The binder covered a mixed surface on the FCP1 homology domain-containing protein from Lactovum miscens, where strands bearing hydrophobic side chains meet loops with acidic, polar and aromatic residues. All structures and outcomes below were computed, and none was measured in an experiment.

Target sequence: MLYILLDIDGTILPTHISDKSHPSTKISLDISETNLPLSLYEDITNELVKISHSNHVKIIMCSSWGETSIQIAQYLGIKSDEYLVFFNDNPKQWYKWQSIVNFCETHPKDKIILCDDLASYEVTRHKPHNLIKIFQPNPQDGLTMKDLHKIWKFVNKQK

Starting binder, an 88-residue minibinder: SIARSLFDKVRSKFPKVPDNAEEMTKDELGVQFHAMYHLFLHLAEEEGLDPREDPELRSFYDKMERLRRNPPRSREELVEIFIELLAG

Computed backbone of the complex, before any changes:
Amino acid sequence: MLYILLDIDGTILPTHISDKSHPSTKISLDISETNLPLSLYEDITNELVKISHSNHVKIIMCSSWGETSIQIAQYLGIKSDEYLVFFNDNPKQWYKWQSIVNFCETHPKDKIILCDDLASYEVTRHKPHNLIKIFQPNPQDGLTMKDLHKIWKFVNKQK
Amino acid sequence: SIARSLFDKVRSKFPKVPDNAEEMTKDELGVQFHAMYHLFLHLAEEEGLDPREDPELRSFYDKMERLRRNPPRSREELVEIFIELLAG
Repeated sequence: MLYILLDIDGTILPTHISDKSHPSTKISLDISETNLPLSLYEDITNELVKISHSNHVKIIMCSSWGETSIQIAQYLGIKSDEYLVFFNDNPKQWYKWQSIVNFCETHPKDKIILCDDLASYEVTRHKPHNLIKIFQPNPQDGLTMKDLHKIWKFVNKQK
Repeated sequence: SIARSLFDKVRSKFPKVPDNAEEMTKDELGVQFHAMYHLFLHLAEEEGLDPREDPELRSFYDKMERLRRNPPRSREELVEIFIELLAG
């Protein structure tokens, strides 16, 4: 199985839409009676949808949105019904890292990809063996088509 | 200023959080932080402003990015930060 641990802010949702040549769209997300406009790149989102429906691939939401990240995935058409709950007993370490390592260790026969703009250089030095790739996009842009083409190479190896 | 108008719009969207913060869980408050940040980013985009370069928006942008990298560990800490952000 290939697991993709997928962040939202700065990864799926860019923090700045400035590239006029890259088609973007706005979606409305209703959370607790608040209607939120979210901006994203349509081509990137469409490719993530296709990846999420691939055989032998499972998307695990890896976001501080927590359970709400499943609602966001559903709005976008990304197939995911599972998210990581974060625990962190080391304030000098990235708050997601312990839960990511635990996921990798509890899935020792599976391959894991992490997509998160906040993945640090320190994380990449001491990663579990089955965490085979980390995509750290620029948060202003999020994941790129180049990133997605590389992800597809891993997906196609699972066939 | 454009920035003051932008922050007034953000604050007007979230007036209930200061009033009922004691009734909200950490996760619910976290969702409100995400919502506030995205509304801020959206409004800056509408004005054609880049928060990373605009001197009136930069402080708020830096604070929200720091919080996103290092979320508060307790509900009480989230409430204090939220109140501080809305006080202007």

Initially, the binder's helix 3 lay against target D9, L13, L36, L38 and W65, while helix 4 and nearby loops reached target N88, Y95, D117, L118 and Q140. Below, residues belong to the binder unless labelled as the target's.

## Round 1

P51Q+Y61H+R68V made predicted binding much weaker than in the starting design. From helix 4, R68 had hydrogen-bonded to the backbone of target D9, formed a salt bridge with target D117 and rested against target L118. Short, uncharged valine exchanged these for a backbone hydrogen bond to target S64, a likely cause of the decline. Q51 gained a hydrogen bond to the target T15 backbone, and H61 remained peripheral.

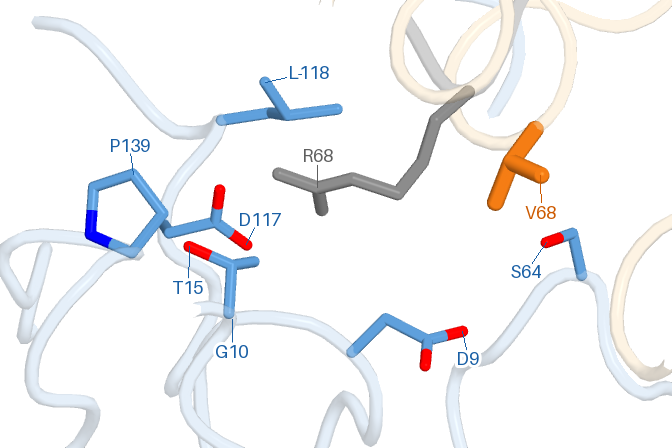
R68V is shown with the old side chain in gray, the new one in orange and target residues, including D9, D117 and L118, in blue. Each close-up shows one of several predicted models, with close polar atoms joined by dashes; some don't hold up in repeat predictions, and the text doesn't count them.

## Round 2

With Y37Q+R69Y, the modelled interface deteriorated. Y69 in helix 4 settled against target W94 and V123, but Q37 in helix 3 lost the tyrosine's faint contact with target T15, and R73 lost its hydrogen bond to the target N88 backbone. The added hydrophobic contact apparently did not compensate.

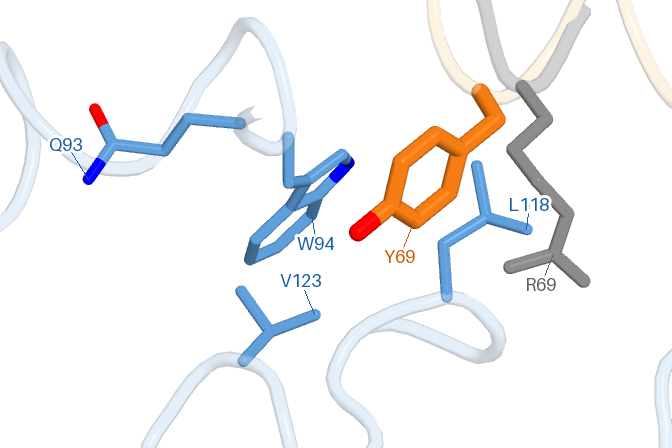
R69Y is shown with target Q93, W94, L118 and V123.

## Round 3

A35K+H38Q+E45Q, all in helix 3, strengthened predicted binding and became the best design so far. A35 had touched only target L36; the longer lysine also lay along target I31, T34 and W65 and hydrogen-bonded to target T34 and the I31 backbone. Q38 preserved the histidine's hydrogen bond to target D9. Q45 gave up a salt bridge to target K26, which E46 took over, and hydrogen-bonded to target H16 and the I17 backbone. An amide can both donate and accept hydrogen bonds, which may suit this loop, but no mutation was tested alone.

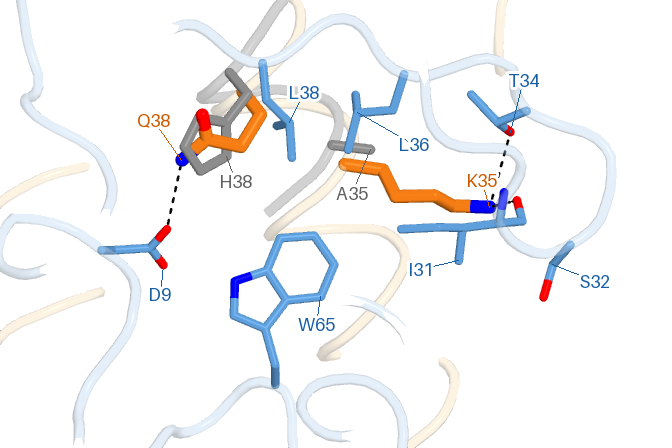
H38Q and A35K are shown with target D9, I31, T34, L36 and W65.

## Round 4

E46M+R68W weakened predicted binding sharply. The pair removed the charges that had paired with target K26 and D117, and tryptophan added considerable bulk. The binder could not be placed reliably, so no new contacts could be interpreted.

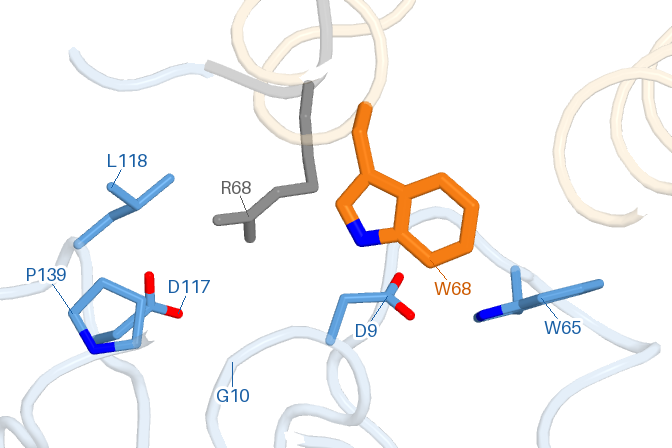
R68W is shown with target D9, W65, D117 and L118.

## Round 5

H34Y+E46S left the modelled interface essentially unchanged and was not kept. In helix 3, Y34 retained the histidine's contacts with target S64 and W65, although it touched target D9 without hydrogen-bonding to it. S46 lost the salt bridge to target K26. Both lost bonds seemed dispensable, unless the mutations offset each other.

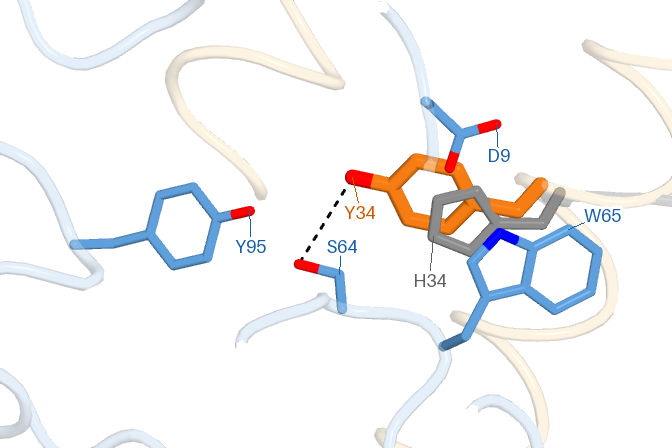
H34Y is shown with target D9, S64, W65 and Y95.

## Round 6

V31T+P51K+R68N caused a large deterioration in the modelled interface. T31 contacted target W65 as valine had, and K51 only grazed target Q140. The clearest loss was at N68, which was polar but lacked the length and charge to reproduce arginine's bonds to target D9 and D117.

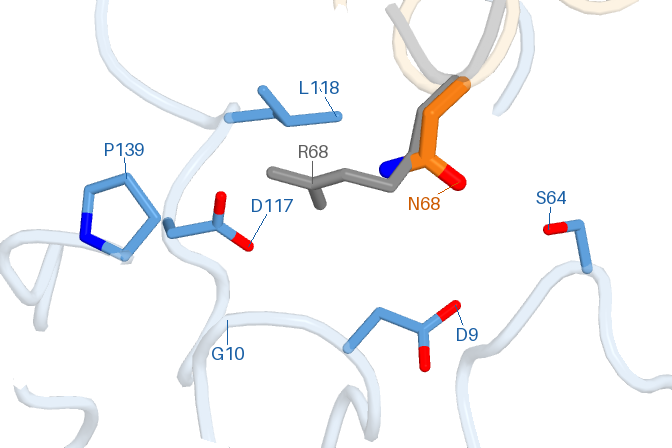
R68N is shown with target D9, S64, D117 and L118.

## Round 7

Q38N+Q45N+R68K gave weaker predicted binding. N38 kept the glutamine's contacts, whereas the shorter reach of N45 came with loss of the hydrogen bond to target H16. K68 preserved the salt bridge to target D117 but neither the backbone hydrogen bond to target D9 nor the contact with target L118. E65 also came close to the like charge of target D117. Positive charge alone may therefore not replace arginine's branched tip.

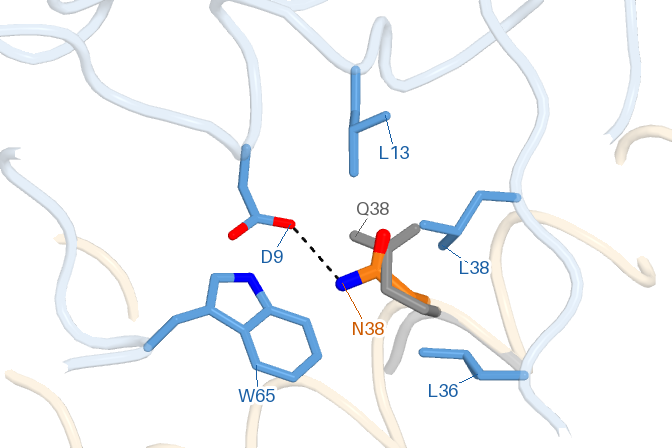
Q38N is shown with target D9, L13, L36, L38 and W65.

## Round 8

After the loop mutations R52E+R73K, the modelled interface deteriorated. E52 still hydrogen-bonded to target Q140 but no longer nestled against it. K73 made no lasting contact, whereas arginine had hydrogen-bonded to the backbone of target N88 and P91. Elsewhere, H34 lost its packing against target S64. The cost could not be assigned to either mutation.

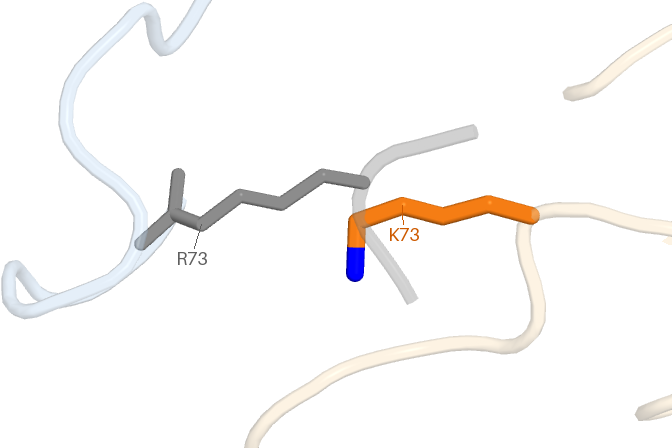
R73K is shown with the old binder laid onto the new pose and no target residue close enough to be drawn.

## Round 9

Q38L+R68F weakened predicted binding. L38 fitted among hydrophobic target L13, L38 and W65 but could not hydrogen-bond to target D9. F68 lost the bonds to target D9 and D117 and only brushed nearby residues. Both mutations removed polar partners from acidic target residues, which plausibly explained the result.

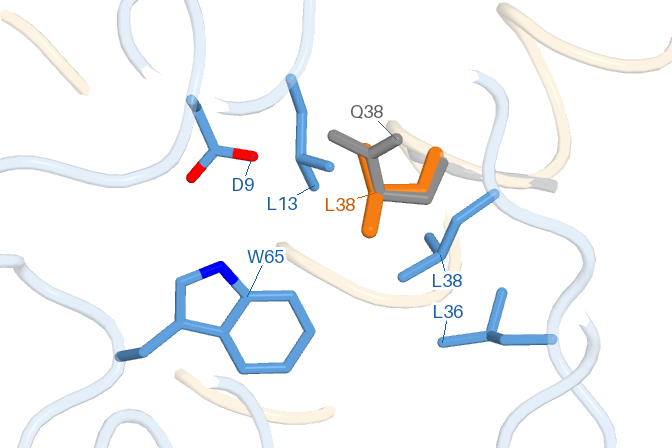
Q38L is shown with target D9, L13, L36, L38 and W65.

## Round 10

With R68H+R73M, predicted binding was much weaker. Histidine, shorter than arginine and usually neutral, touched target D9 without the hydrogen bond or the salt bridge to target D117. M73 lost the backbone hydrogen bonds to target N88 and P91. Either loss could have contributed.

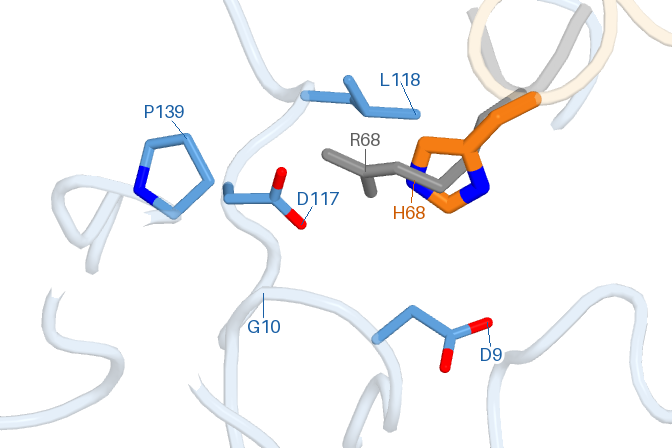
R68H is shown with target D9, D117, L118 and P139.

## Round 11

G30Q+H42F improved the modelled interface and was carried forward along with the round 3 mutations. In helix 3, Q30 reached target S64, where glycine had made no stable contact. H42 had rested only on target P37, whereas F42 also covered target K26 and L38. A nonpolar ring probably suited this patch, including the lysine's aliphatic stem, although its contribution was not isolated.

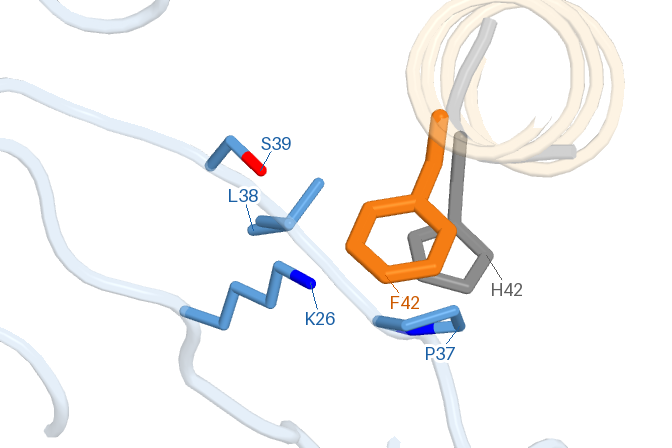
H42F is shown with target K26, P37, L38 and S39.

## Round 12

R68F+R69V+P71V produced weaker predicted binding. V71 replaced proline against target Y95, but V69 lost arginine's contact with target L118. F68 again made only glancing contacts, consistent with a need for hydrogen-bond donors and positive charge near target D9 and D117.

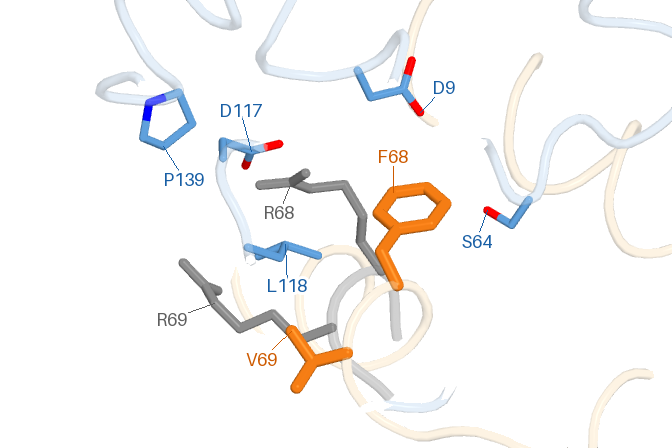
R68F and R69V are shown with target D9, S64, D117 and L118.

## Round 13

Q30L+E46Q+R73M made no appreciable difference to predicted binding and was not adopted. L30 loosened the contact with target S64, Q46 lost the salt bridge to target K26, and M73 lost the hydrogen bond to the target N88 backbone. These contacts thus appeared secondary, pointing to R68H as the likelier source of the decline in round 10.

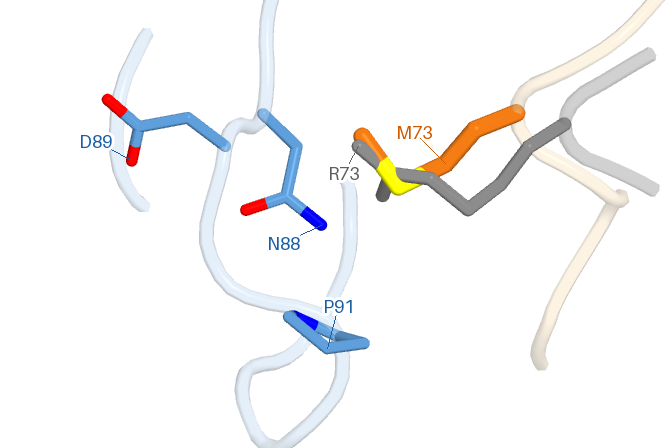
R73M is shown with target N88, D89 and P91.

## Round 14

With D50R+R75Q, the modelled interface held steady, and the best design so far was retained. R50, in a loop, added a hydrogen bond to target H16 while Q45 lost its own, so the changes may have cancelled. Position 75 in helix 5 made no persistent contact before or after.

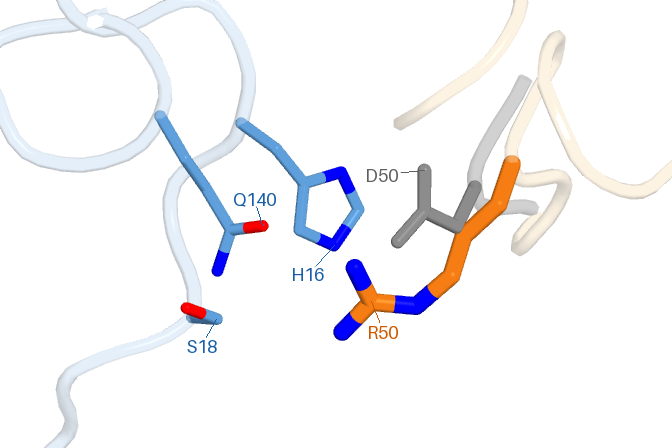
D50R is shown with target H16, S18 and Q140.

## Round 15

K35E+L41K weakened predicted binding. E35 hydrogen-bonded to target S32 and touched target L36 and W65, but lost the lysine's interactions with target I31 and T34. K41 still met target T15, though it placed a charge where leucine had been nonpolar. Y37 and Q38 also lost contact with target D9 and L13, respectively, suggesting a less snug fit of helix 3.

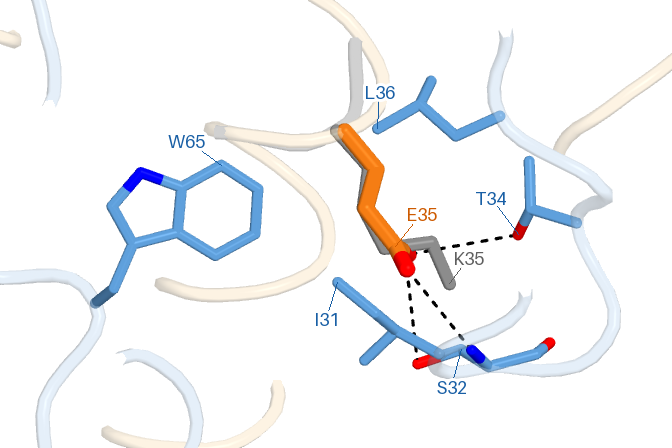
K35E is shown with target I31, S32, T34, L36 and W65.

## Round 16

L49N+R68M caused the modelled interface to deteriorate. N49, like the leucine in this loop, only skimmed target H16. Methionine was long enough to touch target D9 but offered neither arginine's hydrogen bond nor its salt bridge to target D117. Those losses, together with lost contacts at Y37, Q38 and Q45, probably accounted for the outcome.

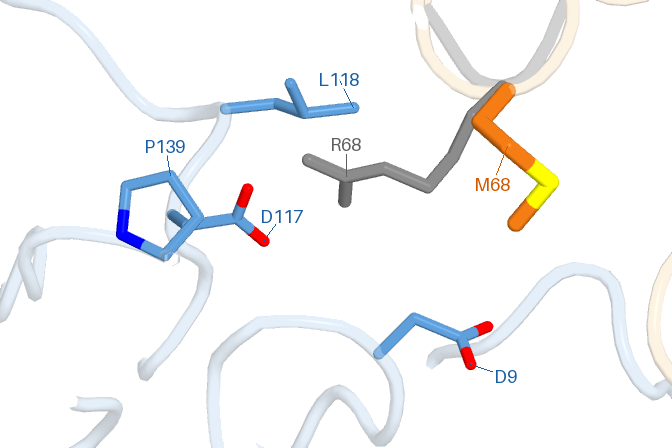
R68M is shown with target D9, D117, L118 and P139.

## Final design and target preferences

The best design overall came from round 11 and carried G30Q+A35K+H38Q+H42F+E45Q. Its interface was modelled with confidence, and its predicted binding was much stronger than that of the starting design.

Final binder: SIARSLFDKVRSKFPKVPDNAEEMTKDELQVQFHKMYQLFLFLAQEEGLDPREDPELRSFYDKMERLRRNPPRSREELVEIFIELLAG

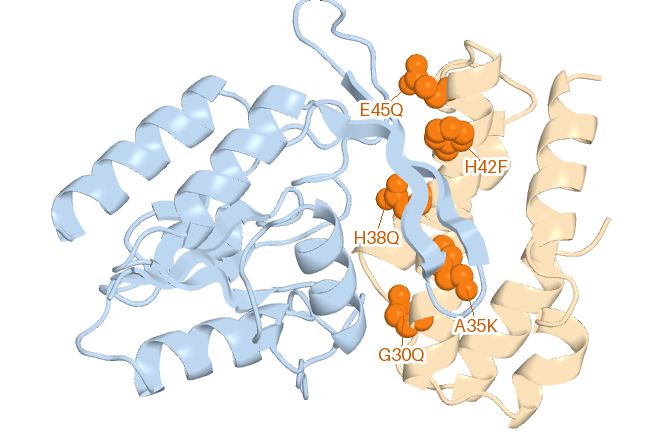
The whole final complex is shown with the target in pale blue, the binder in pale orange and side chains that differ from the start as orange spheres.

The predictions most consistently favored arginine at binder position 68, joining the target D9 backbone to target D117 and L118. Every design that replaced it fared worse, even with lysine, although each also carried other mutations.

Along helix 3, the predictions favored lysine at 35 against target I31, T34 and W65; glutamine at 38 to hydrogen-bond to target D9; phenylalanine at 42 over target K26, P37 and L38; and glutamine at 45 to reach target H16 and I17. These preferences were inferred from combined mutations. Position 34 accepted either histidine or tyrosine beside target S64 and W65, and positions 30, 46, 50, 73 and 75 tolerated some substitutions.

The predictions disfavored designs that put nonpolar side chains in place of the polar partners of target D9 and D117, shortened the amides at 38 and 45 together, or combined glutamate at 35 with lysine at 41.